Designing a nanobody against a DUF1330 domain-containing protein

The target is a DUF1330 domain-containing protein from Pseudomonadota. The site of interest is a largely helical patch, flanked by a strand and a loop.

Target sequence: MTAFYIGQHEIDDEAAFADYLKQTRPFIEKHGGRYLTKAGTHEMLEGPRPSRVVVVEFPSKRAIKDWYNDPGYRPLIAKRHAAARSVMIAVEGQ

Starting nanobody: QVQLQESGGGLVQAGGSLRLSCAASGSTFIILAFGWYRQAPGKEREFVAAITRDGDAIYADSVKGRFTISRDNAKNTVYLQMNSLKPEDTAVYYCAVRLLGPGQRLYWGQGTQVTVSS

The two are predicted to dock like this:
Amino acid sequence: MTAFYIGQHEIDDEAAFADYLKQTRPFIEKHGGRYLTKAGTHEMLEGPRPSRVVVVEFPSKRAIKDWYNDPGYRPLIAKRHAAARSVMIAVEGQ
Amino acid sequence: QVQLQESGGGLVQAGGSLRLSCAASGSTFIILAFGWYRQAPGKEREFVAAITRDGDAIYADSVKGRFTISRDNAKNTVYLQMNSLKPEDTAVYYCAVRLLGPGQRLYWGQGTQVTVSS
């Protein structure tokens, strides 16, 4: 069952966060992730506005967890925390 | 609420070493990551290093191989071992913590001055 990673970020350090995204992309792709949304195009219907919204389709929720726990990705989590406040969600598709 | 106490700054000759410490204290909290930033006169604050709760660390390119970040989870303390210091490393160094919880608040220390003489 396909699954979706949804990331919402409030960026405190734009340069560090941009670097985080660049280095993170190969790990997402390694685990079968495909980016579904165009960066910077989100519009708020209600609620507080995040700086960045990312939606990525994965083959399964397990694949999302395998990406998150990849030893090569793990150090990038430190940079993300230094650069942004994040809400990161894994949800199953239909 | 968390309070951060930095120490270990000072004056050192180029090629020398310093070890910075930052202890987090306060009410019950979970730290997602510790970070070190620095700000030189007339420059923007820049990322130096960060470490997750599990010990996974990352560094700015300008300090890789010279600086080592580590943490002692029992003491809620982060360290920055700075070796092979250069005049370009002169800055106020700030400890920061990202907490687990609503808003994932980022807390900053007061900073500690590091001066590297040529």
């Amino acid at each position: 069952m396909t699954a979706f990673y949804i990331g919402q970020h409030e960026i405190d350090d734009e340069a560090a966060f941009a670097d985080y995204l660049k280095q993170t992309r190969p790990f997402i792709e390694k685990h079968g992730g495909r980016y579904l949304t165009k960066a910077g195009t989100h519009e708020m219907l209600e609620g507080p506005r995040p700086s960045r919204v990312v939606v990525v389709e994965f083959p399964s929720k397990r694949a999302i967890k395998d990406w998150y726990n990849d030893p090569g990705y793990r150090p990038l989590i430190a940079k993300r925390h230094a650069a942004a406040r994040s809400v990161m969600i894994a949800v199953e598709g239909q | 609420q968390v309070q951060l106490q930095e120490s270990g700054g000072g004056l050192v000759q180029a090629g020398g070493s310093l070890r910075l410490s930052c202890a987090a204290s306060g009410s019950t909290f979970i730290i997602l990551a510790f970070g070190w930033y620095r700000q030189a006169p007339g420059k923007e604050r820049e990322f130096v290093a960060a470490i997750t709760r599990d010990g996974d660390a990352i560094y700015a390119d300008s300090v890789k191989g010279r600086f080592t970040i580590s943490r002692d989870n029992a003491k809620n303390t982060v360290y920055l071992q700075m070796n092979s210091l250069k005049p370009e490393d002169t800055a106020v160094y700030y400890c920061a913590v990202r907490l687990l919880g609503p808003g994932q608040r980022l807390y900053w220390g007061q900073g500690t001055q590091v001066t590297v003489s040529s």

Numbering runs sequentially along each chain and follows no antibody scheme. All structures and binding effects here are computed, and none is measured.

The target presents a helical stretch from R74 to A83, a strand from A84 to S86, and the acidic loop residues D12 and D13. The nanobody meets the helix with its first two binding loops, CDR1 and CDR2, and framework residues Y37 and F47, while CDR3 reaches the strand and loop. Each trial makes swaps in the baseline, the best design so far, and is judged against it.

Trial 1 swaps L to K at position 32 in CDR1, and computed binding goes down. Leucine rests against target H81, whereas the lysine variant has no reliable pose. A nonpolar side chain probably suits this contact better than a charged one.

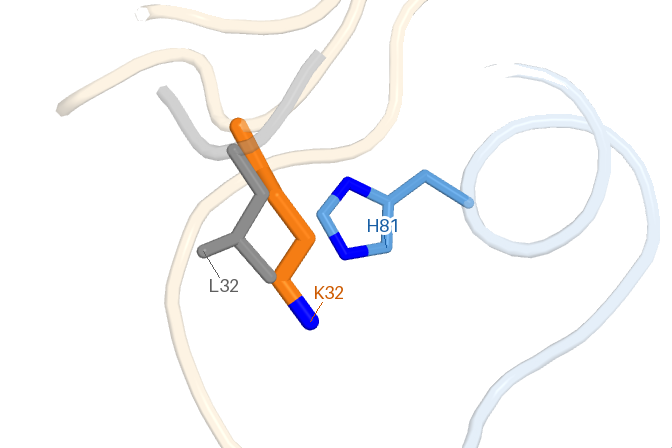
L to K at position 32 beside target H81, with the old side chain gray, the new one orange and target residues blue. Each close-up shows one of several predicted models, with close polar atoms joined by dashes; a bond that most other predictions lack is treated as absent in the text.

Trial 2 combines A to G at position 57 in CDR2 with L to F at position 106 in CDR3, and is predicted to be strongly deleterious. The original residues only graze target P75 and D12, respectively, and the variant cannot be placed with confidence. Either glycine's flexibility or phenylalanine's bulk could be responsible.

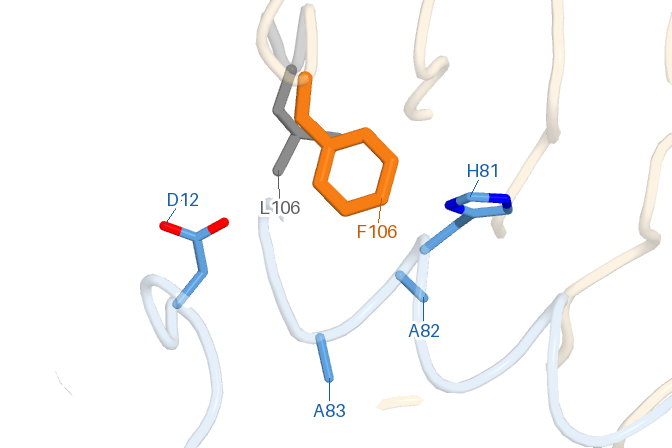
L to F at position 106, overlaid on the baseline pose near target D12, H81 and A82.

Trial 3, D to N at position 56 in CDR2, is inferior by the score. Aspartate lies against target R74 and forms a salt bridge with it. Asparagine is similar in size but uncharged, which suggests that the charge matters, although the new pose is uncertain.

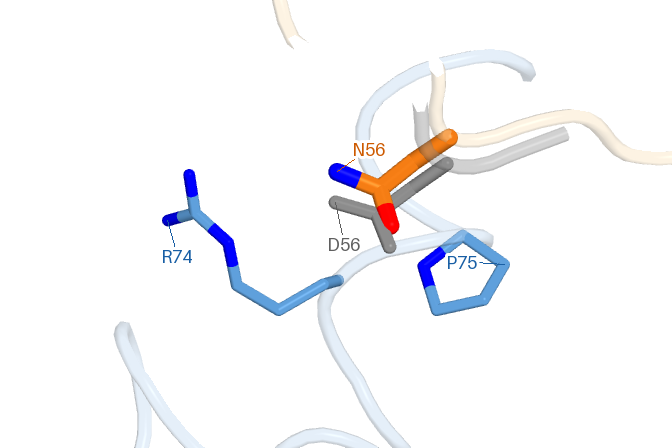
D to N at position 56, with target R74 and P75.

In trial 4, A to I at position 57 lowers computed binding. Alanine hardly reaches target P75, and isoleucine yields no dependable pose, so the contacts do not explain the loss.

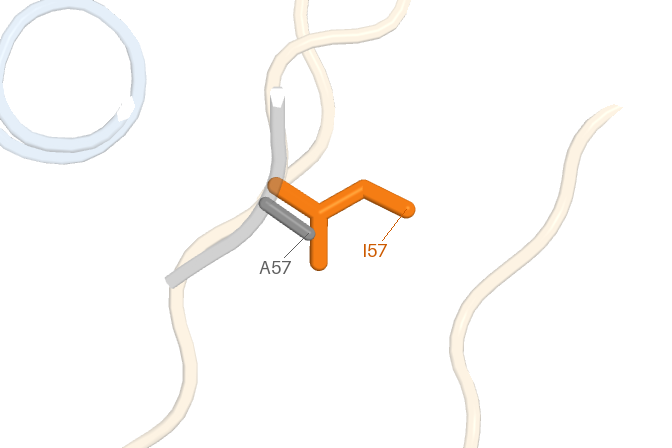
A to I at position 57, with no target residue close enough to draw.

Trial 5 swaps A to K at position 50 in CDR2, and computed binding falls steeply. Alanine's methyl group sits against target A78. The variant's placement is unresolved, but a long, charged chain probably cannot fit where two small nonpolar residues meet.

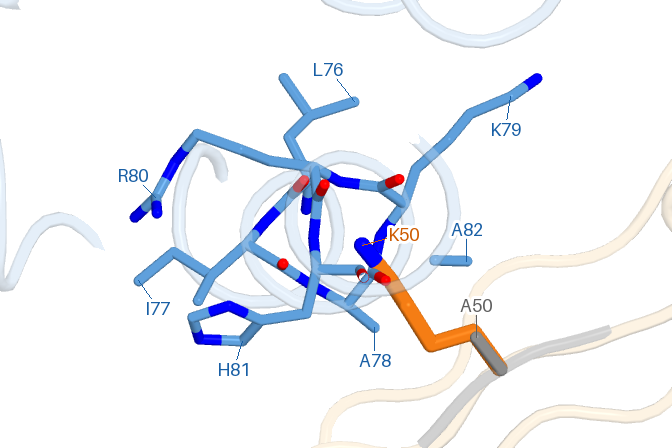
A to K at position 50, overlaid on the baseline pose along target L76 to A82.

Trial 6 pairs I to T at position 58 in CDR2 with R to K at position 98 in CDR3, and is far inferior by the score. Isoleucine covers target P75, L76, A78 and K79. Arginine forms a salt bridge with target D12 and hydrogen bonds to the target backbone at H81 and A84. Lysine keeps the charge but lacks arginine's broad set of hydrogen bond donors. That may matter, but with two swaps and no reliable pose, the cause stays open.

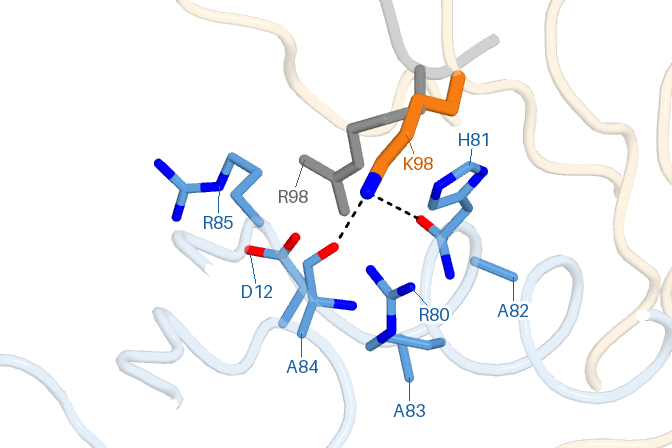
R to K at position 98, with target D12 and R80 to R85.

Trial 7 makes I to A at position 51 in CDR2 and R to D at position 98, and computed binding drops sharply. Isoleucine only brushes target A78, though it may support its own loop. Aspartate would face target D12 with a like charge. No trustworthy pose emerges, and either swap could contribute.

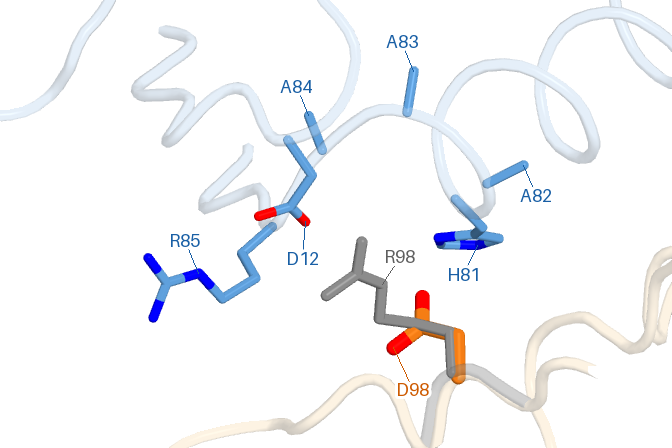
R to D at position 98, overlaid on the baseline pose near target D12 and H81 to R85.

Trial 8, R to Y at position 53 in CDR2, is predicted to be highly deleterious. This arginine has no consistent target contact and the variant has no clear placement, leaving the loss unexplained.

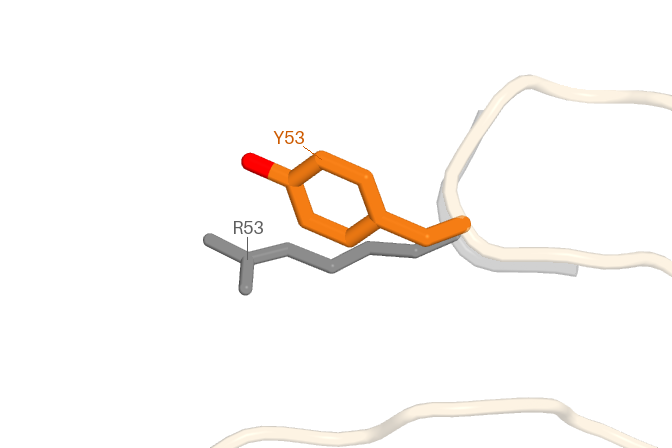
R to Y at position 53, overlaid on the baseline pose with no target residue in drawing range.

Trial 9 joins I to L at position 51 with A to L at position 57, and computed binding goes far down. The original residues merely skim target A78 and P75, and the new pose is uncertain. A change in the shape of CDR2 is one possible cause.

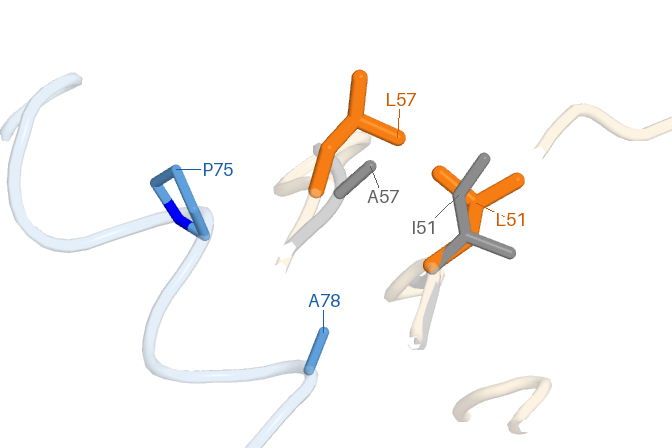
I to L at position 51 and A to L at position 57, overlaid on the baseline pose near target P75 and A78.

Trial 10 swaps A to T at position 33 in CDR1, and computed binding goes up. Alanine simply touches target H81. Threonine keeps that contact, adds a hydrogen bond to it and reaches target A78. Its small, hydroxyl-bearing side chain seems to gain more than is lost when binder Q104 stops leaning on target R85. This variant becomes the baseline.

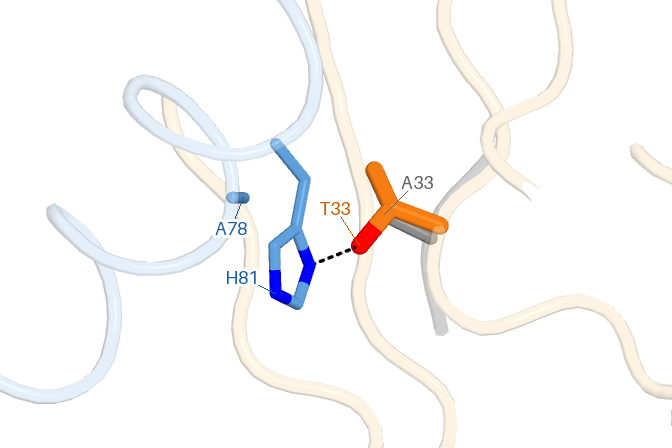
A to T at position 33, with target A78 and H81.

Trial 11, A to D at position 50, is far inferior by the score. Alanine's contact with target A78 gives way to an unresolved pose. Both charges have now fared poorly here, suggesting a tight spot with little room for a charged group and its surrounding water.

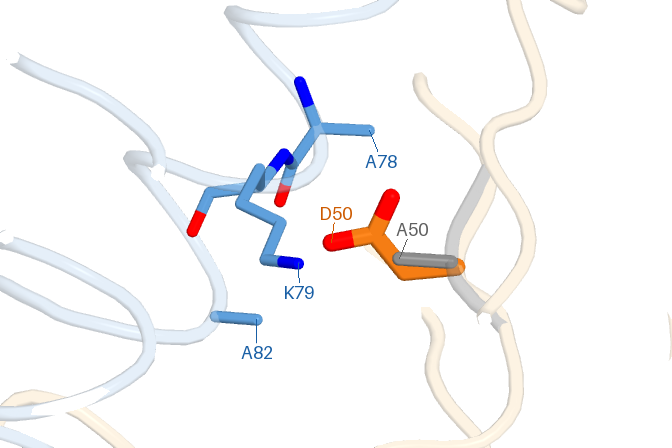
A to D at position 50, overlaid on the baseline pose near target A78, K79 and A82.

In trial 12, I to D at position 58 is predicted to be beneficial. Aspartate gives up isoleucine's contacts with target L76 and A78, but stays against target P75 and K79 and forms a salt bridge with that lysine. Elsewhere, binder T33 loses its packing against target A78, as does binder R98 against target H81. The new charge pair apparently outweighs these losses, and the swap is carried forward.

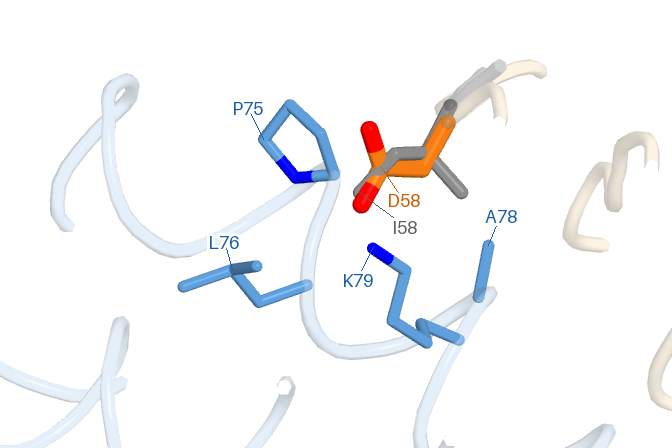
I to D at position 58, with target P75, L76, A78 and K79.

Trial 13 combines D to S at position 58 with R to L at position 98, and computed binding falls a long way. Neither replacement can keep the salt bridges to target K79 and D12. The variant has no dependable pose, and the two effects cannot be separated.

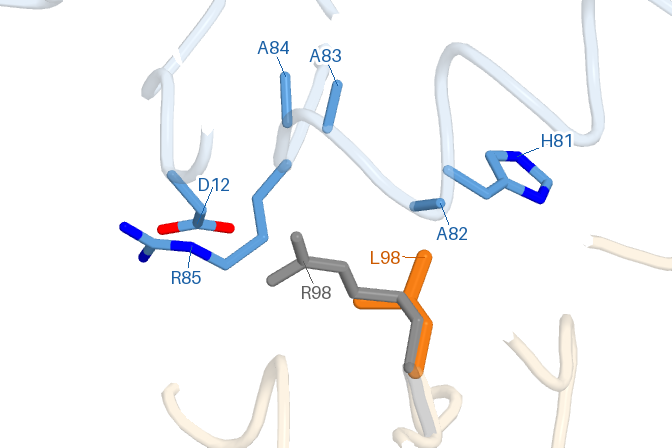
R to L at position 98, with target D12 and H81 to R85.

Trial 14, D to E at position 56, is predicted to be about neutral. The longer glutamate still lies against target R74 but loses the salt bridge. Read alongside the asparagine result, this suggests that negative charge nearby matters more than that exact bridge. The baseline keeps aspartate.

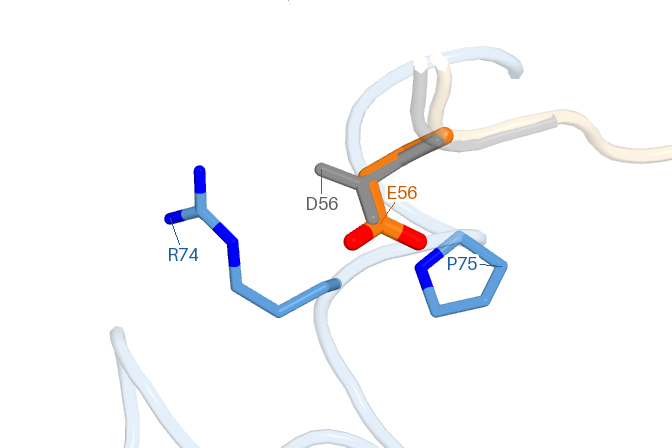
D to E at position 56, with target R74 and P75.

Trial 15 makes two CDR3 swaps, G to D at position 103 and L to K at position 106, and is superior by the score. Position 103 only grazes target R85, before and after. Leucine scarcely reaches target D12 and A82, whereas lysine forms a salt bridge with the first and a hydrogen bond to the backbone of the second. Binder R98 meanwhile loses its hydrogen bond to target A84. The contacts point toward lysine, but neither swap is tested alone, and both enter the baseline.

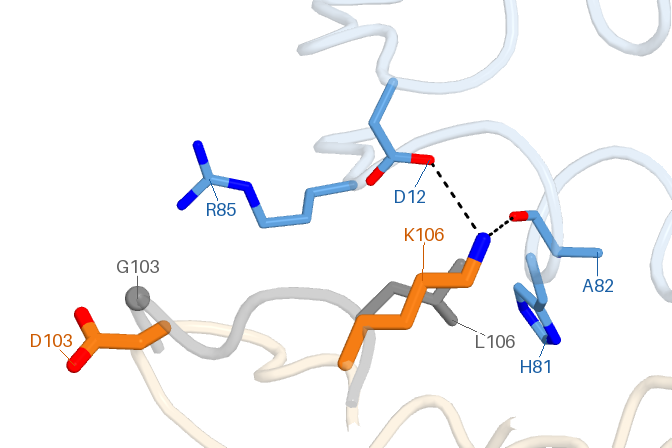
G to D at position 103 and L to K at position 106, with target D12, H81, A82 and R85.

In trial 16, K to P at position 106 sends computed binding sharply down. Proline makes only glancing contact with target D12 and loses both of lysine's polar interactions. A baseline hydrogen bond from binder Y37 to target D13 also disappears. These losses probably contribute, and proline's rigid ring may also distort the loop.

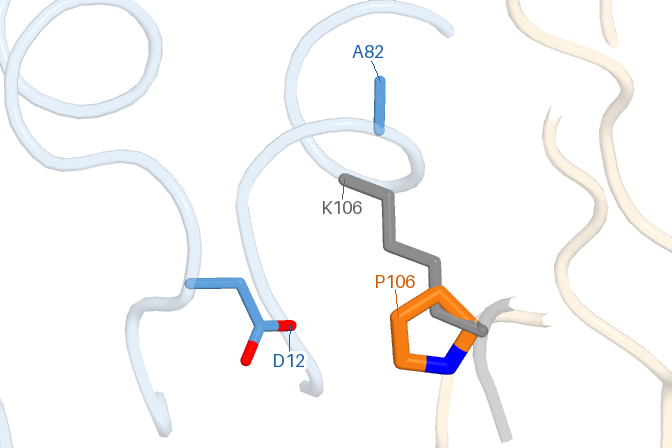
K to P at position 106, with target D12 and A82.

Trial 17, R to M at position 98, is predicted to be strongly deleterious. Methionine rests against target H81 but lacks arginine's hydrogen bond to that backbone and its salt bridge with target D12. Binder Y37 again loses its bond to target D13. Removing a like charge near target R85 seems to be too little compensation.

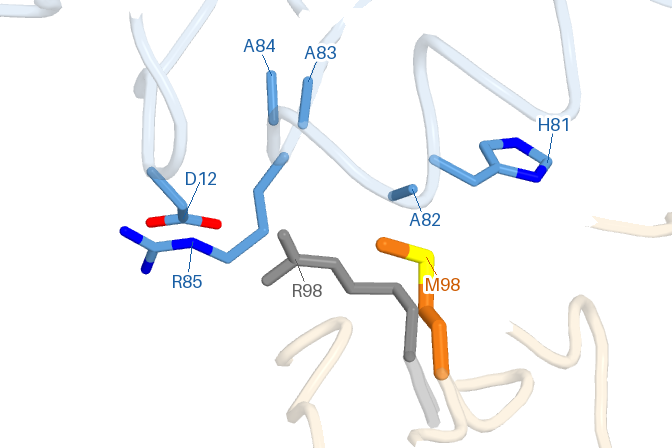
R to M at position 98, with target D12 and H81 to R85.

Trial 18 swaps R to Y at position 98, and computed binding drops heavily. The pose is uncertain, but an uncharged ring presumably cannot replace arginine's joint hold on target D12 and H81.

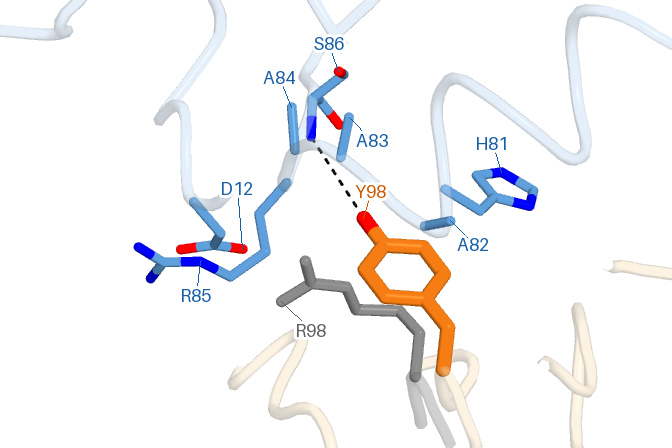
R to Y at position 98, with target D12 and H81 to S86.

Trial 19 pairs D to I at position 58 with R to W at position 98, and is far inferior by the score. The first swap undoes an earlier gain, and together they remove the charges that these positions offer target K79 and D12. No reliable pose results, and each swap's share is unknown.

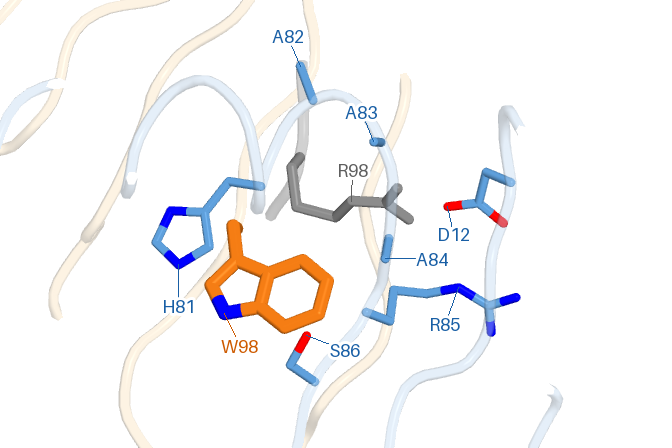
R to W at position 98, with target D12 and H81 to S86.

The best design is that of trial 15, carrying A to T at position 33, I to D at position 58, G to D at position 103 and L to K at position 106. Its computed binding is far above that of the start, and its interface is modelled with confidence.

Final nanobody: QVQLQESGGGLVQAGGSLRLSCAASGSTFIILTFGWYRQAPGKEREFVAAITRDGDADYADSVKGRFTISRDNAKNTVYLQMNSLKPEDTAVYYCAVRLLGPDQRKYWGQGTQVTVSS

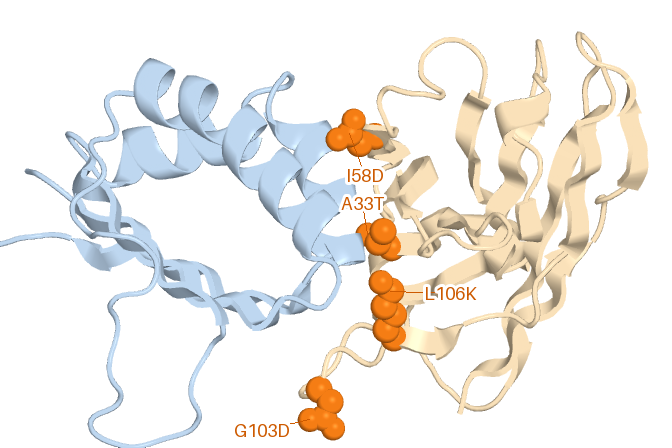
The final complex, with the target pale blue, the binder pale orange and side chains that differ from the start as orange spheres.

Against this target, the predictions favor complementary charges around a closely packed center. On one side, acidic binder residues at 54, 56 and 58 meet target R74 and K79. On the other, binder R98 and K106 pair with target D12 and hydrogen bond to the target backbone, while binder Q104 holds the backbone of target S86. Between them, the models favor alanine at 50 against target A78, and leucine at 32 and threonine at 33 against target H81. Binder Y37, F47 and T52 add further contacts, though like D54 and Q104 they are never varied.

The predictions argue against a charged residue at 50, lysine at 32, loss of the charge at 56, proline at 106 and replacement of arginine at 98. They also counsel caution at binder positions 51, 53 and 57, where every variant tried lowers computed binding even though the original residues have little contact with the target.